Nanobody variants against a Streptomyces anulatus acyl carrier protein

Target, acyl carrier protein from Streptomyces anulatus: MSRTQHLRNMIEEQFLIEFDDELTERSDLFKAGVIDSFGYVQLLSSIEAEFSIQLKDEDFLKDILTSLESIDAFVAKKIAERGDR

Starting nanobody (numbered sequentially, not by an antibody scheme): EVQLVESGGGLVQPGGSLRLSCAASGFTFSDRGMSWVRQAPGKGLEWIGRIKKDGSTDYNPSLKSLVTISRDNSKNTLYLQMNSLRAEDTATYYCARELIINFPRLGEEIVFLRYWGQGTTVTVSS

Predicted starting complex, target first:
């Protein structure tokens, strides 16, 4: 399963929604009412565990990620930074 | 690497007192608020209170008369003083480092307890 599909599934399952023509990968999930502040923090923590990445304090503090597209890009960046040793 | 290590737990008689310590490393201790949380056997987590970086404290109202939280920034150590202990105070006690996350567009602020120690066990028994 691709990273993007995996993230999509996580968000759909955690928040009981389905992405469609009106709720797209670029939709602002906060404005759409899909996610709240607690859900955001919980989602980032779930991503840490699921993708075996270690998020830093600044990852929770800076640039609040509002869409599947932005979350996907962020995870891709963190996986690339982790690399193989 | 953020590390928190609780100590000072053990067996204590009802009515007794105990002071727990939490040694912190891997971050600038004076820049962060800290919390104490406990979990009695078979129960959920119960927040005890917090101490902010400026030294001010907030307590769970149900525990306020029994506990005092303090910090020594020169020793990177957080303390929990407990008095008049009863059997229901038997629990594993955790310290946790706070991360304050602002959501300006929502007008919200979350105190996230991101890093936790392994806990120290307090048993209050005759």
């Amino acid at each position: 399963m691709s990273r993007t599909q995996h993230l999509r599934n996580m968000i759909e399952e955690q928040f009981l929604i389905e992405f469609d023509d009106e709720l797209t990968e670029r939709s602002d999930l906060f404005k759409a009412g899909v996610i709240d502040s607690f859900g955001y923090v919980q989602l980032l923590s779930s991503i840490e565990a699921e993708f075996s990445i270690q998020l830093k304090d600044e990852d929770f503090l800076k640039d609040i990620l509002t869409s599947l597209e932005s979350i996907d890009a962020f995870v891709a960046k963190k996986i690339a930074e982790r690399g193989d040793r | 690497e953020v590390q928190l290590v609780e100590s000072g737990g053990g067996l204590v008689q009802p009515g007794g007192s105990l002071r727990l310590s939490c040694a912190a490393s891997g971050f600038t201790f004076s820049d962060r608020g800290m919390s104490w949380v406990r979990q009695a056997p078979g129960k959920g987590l119960e927040w005890i209170g917090r101490i902010k970086k400026d030294g001010s404290t907030d307590y769970n109202p149900s525990l306020k008369s029994l506990v005092t939280i303090s910090r020594d920034n020169s020793k990177n150590t957080l303390y929990l003083q407990m008095n008049s202990l009863r059997a229901e105070d038997t629990a594993t006690y955790y310290c946790a480092r706070e991360l304050i996350i602002n959501f300006p567009r929502l007008g919200e602020e979350i105190v996230f307890l991101r890093y936790w120690g392994q806990g120290t066990t307090v048993t209050v028994s005759s």

All structures and binding effects were computed, not measured.

Design 1 made the change Arg32→Phe in the binder's CDR1, where the arginine formed a salt bridge with target Asp57. Predicted binding improved relative to the starting sequence. Phe32 only grazed Asp57, and binder Arg114 also lost its bridge to that residue, so the contacts did not explain the gain. This variant became the parent sequence, the basis for further changes.

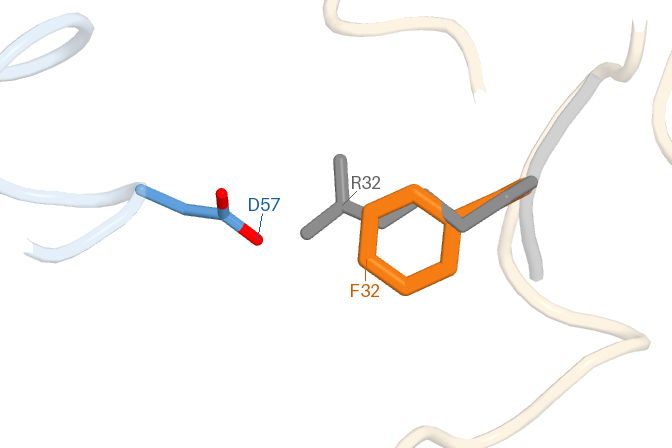
Arg32→Phe beside target Asp57, with the old side chain gray, the new one orange and target residues blue. Only one of the repeated predictions is pictured each time, with dashes for its possible hydrogen bonds; the text follows the consensus of the predictions, so the two can differ.

Design 2 made Ile110→Leu in CDR3, where the isoleucine lay against Ser37, Phe38 and Val41 of a target helix. Its predicted affinity came out about even with the parent sequence. Leucine kept Ser37 and Val41 but lost Phe38, suggesting that this contact mattered little, and binder Arg114 regained its bridge to target Asp57. The change was not kept.

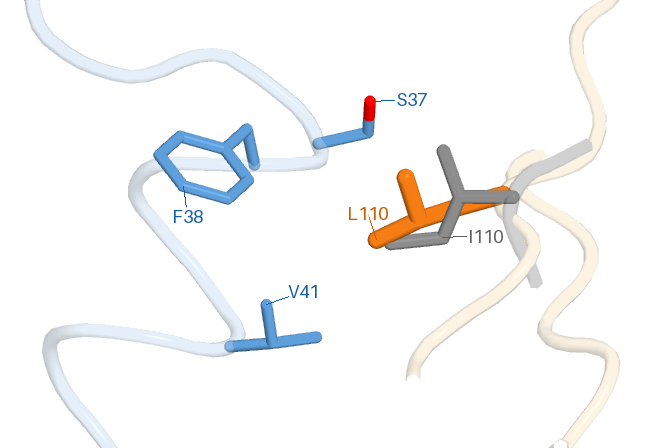
Ile110→Leu with target Ser37, Phe38 and Val41.

Design 3 made Leu99→Val in CDR3, where the leucine rested on target Asp57, Phe60 and Leu61. Versus the parent sequence, it was predicted to be a much weaker binder. No reliable bound structure emerged, but valine may have been too short to cover this helical patch.

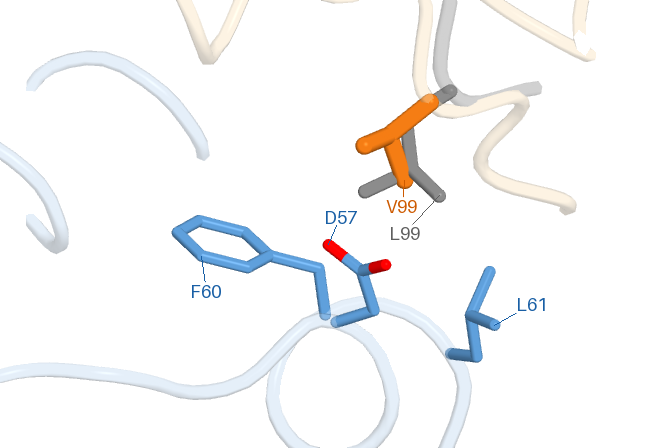
Leu99→Val with target Asp57, Phe60 and Leu61.

Design 4 combined Phe103→Tyr and Tyr115→Phe in CDR3. Phe103 sat among target Phe30, Ser37, Tyr40 and Ile64, while Tyr115 just brushed target Leu55 and Asp57. With both applied, computed binding went down sharply. The binder could not be placed with confidence, and the effects of adding one hydroxyl and removing another could not be separated.

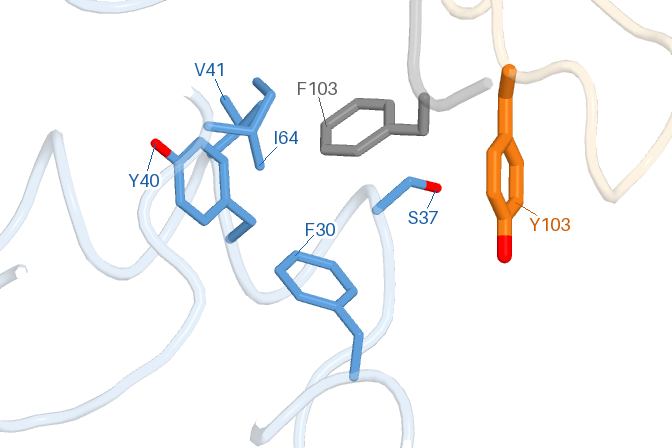
Phe103→Tyr laid onto the earlier design's pose, with target Phe30, Ser37, Tyr40, Val41 and Ile64.

Design 5 made Ile101→Glu at a CDR3 residue that touched target Phe60. Predicted binding was greatly weakened relative to the parent sequence. The complex was uncertain, though placing a carboxylate against a nonpolar surface probably carried a desolvation cost.

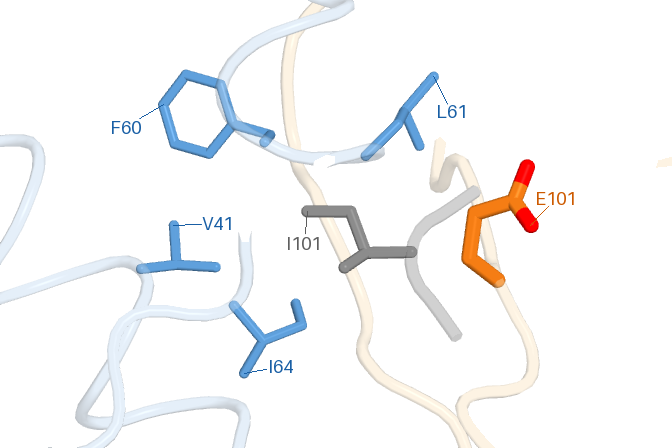
Ile101→Glu with target Val41, Phe60, Leu61 and Ile64.

Design 6 paired Phe32→Lys with Leu99→Asn. Phe32 had skimmed target Asp57, and Leu99 had covered target Asp57, Phe60 and Leu61. Modelled affinity came out far behind the parent sequence, with no dependable pose. A polar amide at 99 plausibly suited the hydrophobic patch poorly, but the lysine may also have contributed.

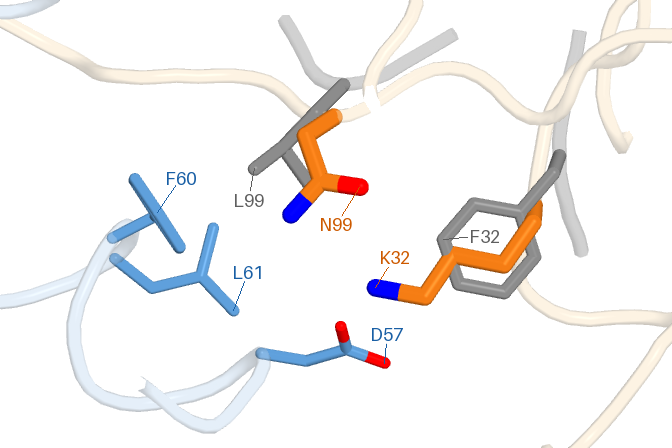
Leu99→Asn and Phe32→Lys with target Asp57, Phe60 and Leu61.

Design 7 combined Ile110→Leu with Phe112→Trp in CDR3. Ile110 had contacted target Ser37, Phe38 and Val41, and Phe112 had spanned target Val41 and Phe60. Versus the parent sequence, this was predicted to be the stronger binder. Trp112 held the same partners with a larger ring, and Leu110 kept Ser37 and Val41. Elsewhere, binder Ile101 gained target Leu61, and binder Leu106 gained target Asp36 and Ser37. Since Ile110→Leu alone had been neutral, the tryptophan likely drove the gain, perhaps by reseating the loop. Both changes entered the parent sequence.

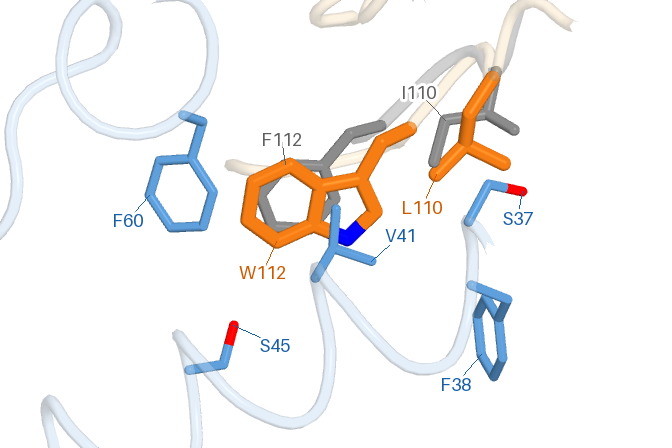
Ile110→Leu and Phe112→Trp with target Ser37, Phe38, Val41, Ser45 and Phe60.

Design 8 made Phe103→Thr, replacing the ring nestled among target Phe30, Ser37, Tyr40 and Ile64. Computed binding fell steeply from that of the new parent sequence. No trustworthy pose was found; a small polar side chain presumably could not fill this largely nonpolar site.

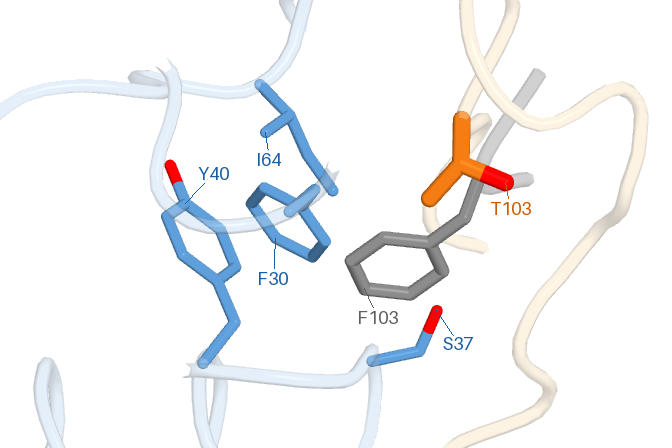
Phe103→Thr with target Phe30, Ser37, Tyr40 and Ile64.

Design 9 made Tyr115→Glu, where the tyrosine lightly touched target Leu55 and Asp57. The prediction was for much weaker binding than the parent sequence, and the geometry was unresolved. The new charge may have been repelled by Asp57, or the ring may have been supporting the shape of CDR3.

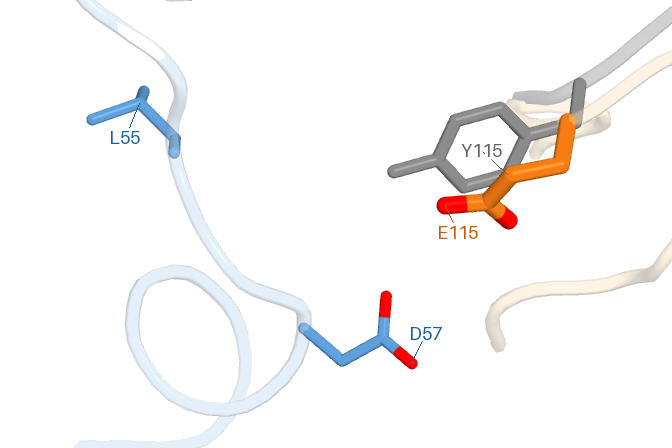
Tyr115→Glu with target Leu55 and Asp57.

Design 10 made Arg114→Ala in CDR3. In the parent sequence, this arginine formed salt bridges with target Glu48 and Asp57, hydrogen-bonded to the target backbone at Leu55 and leaned on target Phe60. The variant's predicted affinity came out far behind. Its placement was unreliable, but alanine offered neither the charge nor the reach for those interactions, a likely cause.

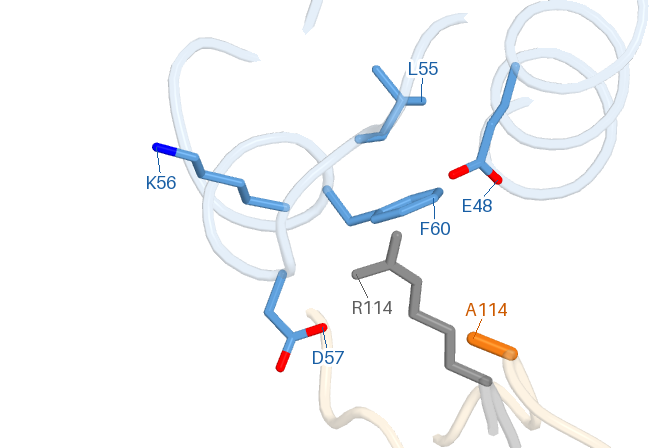
Arg114→Ala with target Glu48, Leu55, Lys56, Asp57 and Phe60.

Design 11 joined Ile101→Tyr to Tyr115→Lys. Ile101 now lay against target Leu61, and Tyr115 at the edge of target Leu55 and Asp57. Versus the parent sequence, it was modelled as a far weaker binder, without a settled pose. Extra bulk at 101, loss of the ring at 115, or both could have been responsible.

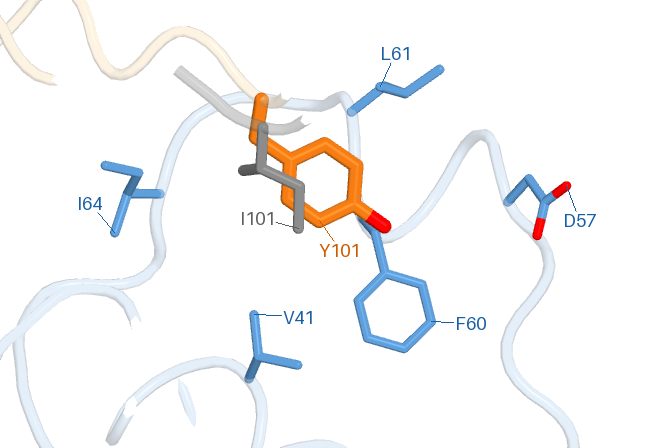
Ile101→Tyr with target Val41, Asp57, Phe60, Leu61 and Ile64.

Design 12 made Phe103→Tyr alone, at the site lined by target Phe30, Ser37, Tyr40 and Ile64. Predicted binding dropped far below that of the parent sequence. With no credible complex to inspect, the inference was that the site lacked room or a partner for the hydroxyl. This change may therefore have been enough to account for design 4.

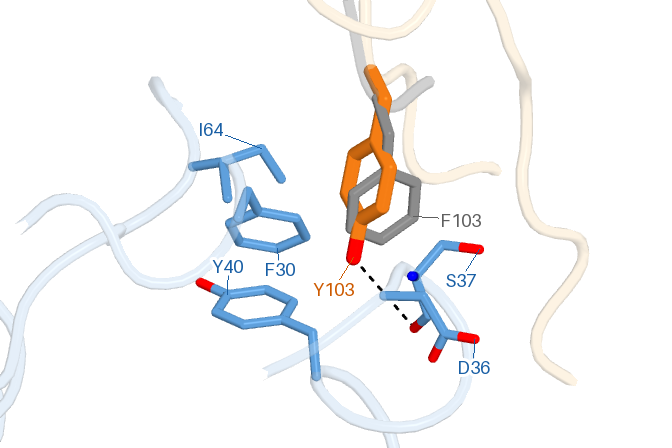
Phe103→Tyr with target Phe30, Asp36, Ser37, Tyr40 and Ile64.

Design 13 made Trp112→Leu, where the indole lay across target Val41 and Phe60. Computed binding was greatly weakened relative to the parent sequence. Leucine still reached both residues, but binder Ile101 lost target Leu61, and binder Leu106 lost target Asp36 and Ser37. These were the contacts gained in design 7, supporting the idea that the large ring helped seat the rest of CDR3.

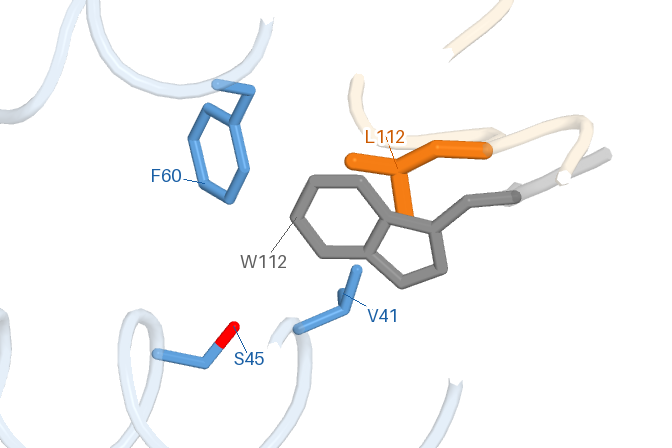
Trp112→Leu with target Val41, Ser45 and Phe60.

Design 14 combined Phe103→Leu and Arg105→Phe in CDR3. Phe103 had contacted target Phe30, Ser37, Tyr40 and Ile64, and Arg105 had formed a salt bridge with target Asp28. Modelled affinity came out far behind the parent sequence, and the binding mode was unclear. Loss of the ring at 103 fitted the earlier results, although neither change was isolated.

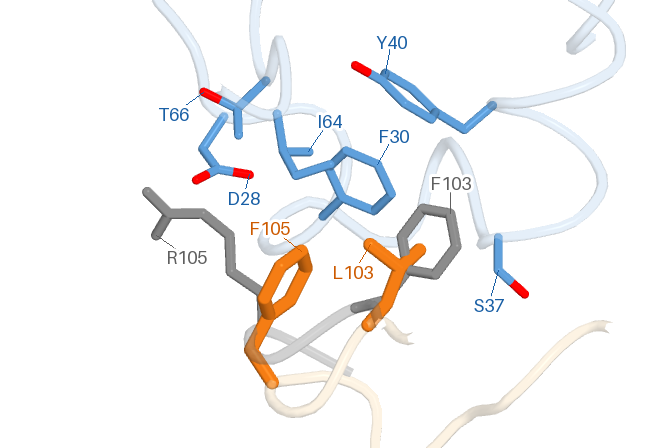
Phe103→Leu and Arg105→Phe with target Asp28, Phe30, Ser37, Tyr40, Ile64 and Thr66.

Design 15 made Ile101→Leu, where the isoleucine touched target Leu61. Versus the parent sequence, it was predicted to be much the weaker binder. Leucine contacted both target Phe60 and Leu61, so the contacts did not account for the loss. Isoleucine's β-branched shape may have mattered to the loop.

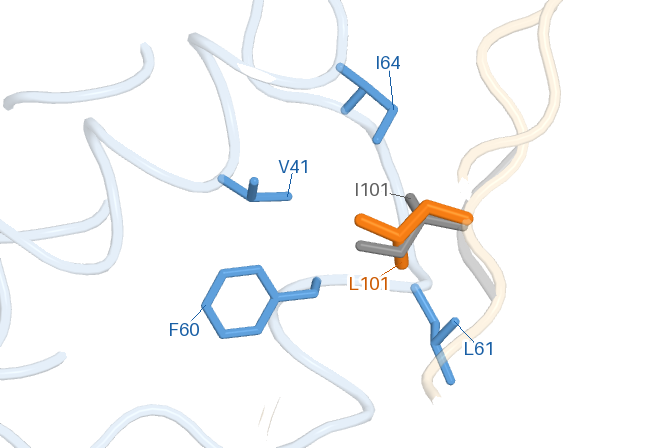
Ile101→Leu with target Val41, Phe60, Leu61 and Ile64.

Design 16 applied Leu99→Val to the current parent sequence, in which Leu99 still covered target Asp57, Phe60 and Leu61. Computed binding went down sharply again. Valine retained only Phe60, binder Ile101 lost target Leu61, and binder Leu106 lost target Asp36 and Ser37. New packing of binder Phe32 against target Asp57 and binder Leu110 against target Phe38 apparently could not make up for the shorter side chain.

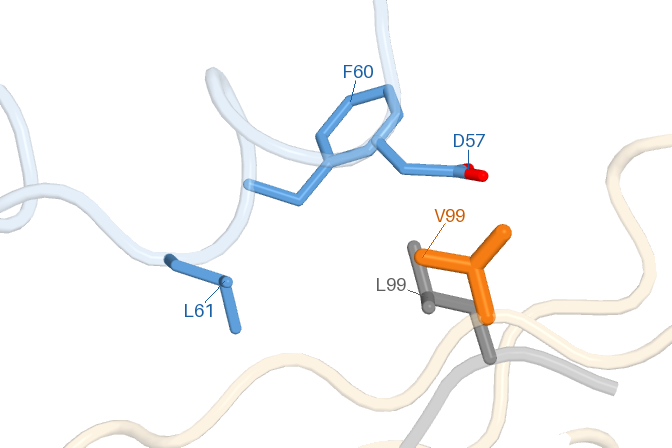
Leu99→Val with target Asp57, Phe60 and Leu61.

Design 17 paired Phe32→Val with Tyr115→Leu. Both old residues made only glancing contact with target Asp57, and Tyr115 also with target Leu55. Predicted binding was much weakened relative to the parent sequence, and no firm pose resulted. Such light contacts did not explain the loss; one or both rings may have braced the binder's own loops.

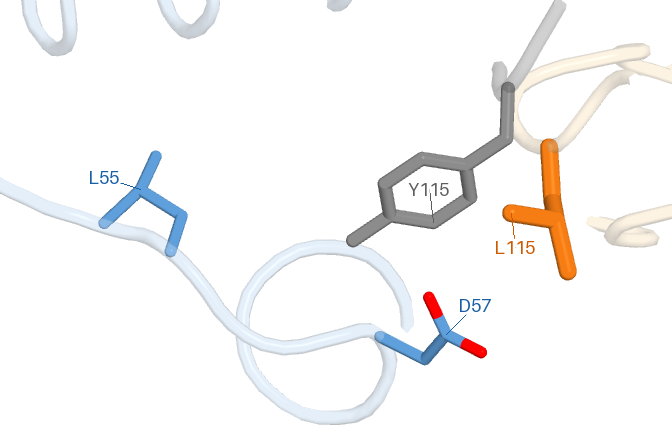
Tyr115→Leu with target Leu55 and Asp57.

Design 18 combined Arg105→Met with Tyr115→Phe. Arg105 had bridged to target Asp28, and Tyr115 had brushed target Leu55 and Asp57. Predicted affinity came out far ahead of the parent sequence. Met105 gave up the salt bridge and settled against target Phe30 and Ile64, while Phe115 only grazed Asp57. Methionine plausibly extended the hydrophobic cluster around binder Phe103, but neither change was tested alone, so the credit belonged to the pair. Both were carried forward.

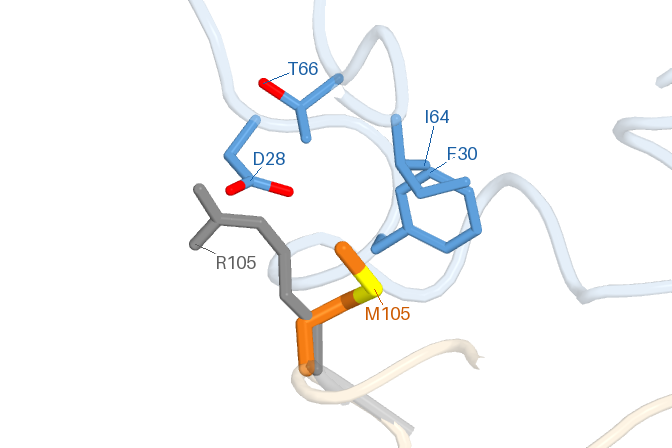
Arg105→Met with target Asp28, Phe30, Ile64 and Thr66.

Design 19 combined Trp112→Tyr and Arg114→Ala. Trp112 had rested on target Val41 and Phe60, and Arg114 had engaged target Glu48, Leu55, Asp57 and Phe60. With both applied, computed binding fell far below that of the new parent sequence. Tyr112 kept its packing partners and added a hydrogen bond to target Ser45, but Ala114 made no lasting contact and binder Ile101 lost target Leu61. Given design 10, losing the arginine was probably sufficient, leaving the tyrosine's own effect unknown.

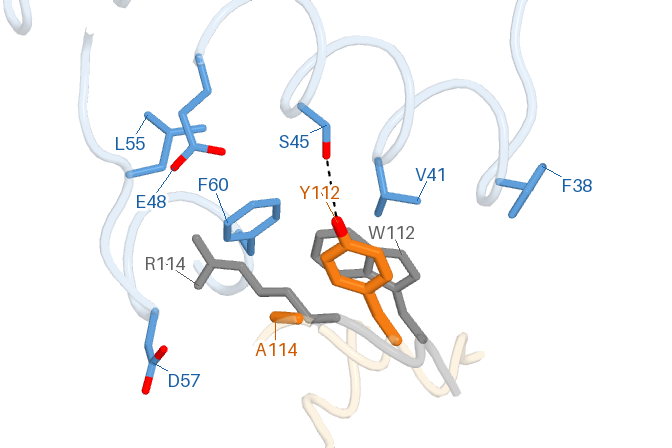
Trp112→Tyr and Arg114→Ala with target Phe38, Val41, Ser45, Glu48, Leu55, Asp57 and Phe60.

Design 18 was the best overall, carrying Arg32→Phe, Arg105→Met, Ile110→Leu, Phe112→Trp and Tyr115→Phe. It was predicted to bind far better than the starting nanobody, and its interface was modelled with confidence.

Final sequence: EVQLVESGGGLVQPGGSLRLSCAASGFTFSDFGMSWVRQAPGKGLEWIGRIKKDGSTDYNPSLKSLVTISRDNSKNTLYLQMNSLRAEDTATYYCARELIINFPMLGEELVWLRFWGQGTTVTVSS

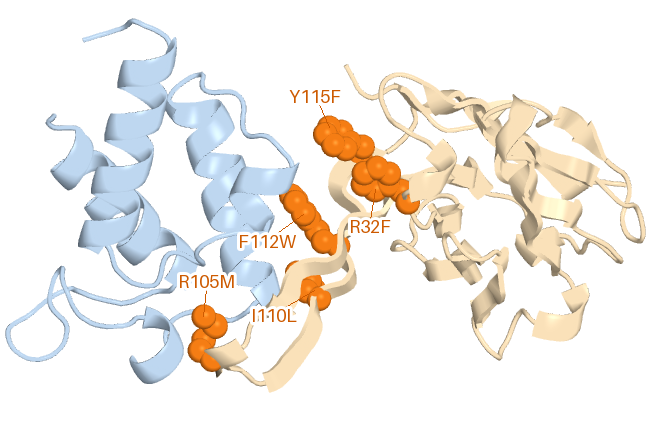
The final complex, with the target pale blue, the binder pale orange and side chains that differ from the start as orange spheres.

For this target, the predictions favored a mostly hydrophobic CDR3 with closely fitted side chains. Binder Leu99 and Ile101 covered target Phe60 and Leu61. Binder Phe103 filled the site formed by target Phe30, Ser37, Tyr40 and Ile64, with the binder's Met105 and Leu106 alongside. A large aromatic residue at binder position 112, preferably tryptophan, spanned target Val41 and Phe60, while position 110 accepted either isoleucine or leucine. The polar anchor was binder Arg114, whose long, positive side chain reached target Glu48 and Asp57. Binder Arg97 also bridged to target Asp57 and binder Glu108 hydrogen-bonded to target Ser37, though neither was varied. The best designs had aromatic residues at binder positions 32 and 115, despite little direct contact.

The predictions argued against shortening Leu99, replacing Ile101 with an acid or even leucine, shrinking or hydroxylating Phe103, reducing Trp112 to leucine, removing Arg114, or placing an acid at 115. Salt bridges were not equally worth keeping: those from binder positions 32 and 105 were both given up in designs with better predicted binding.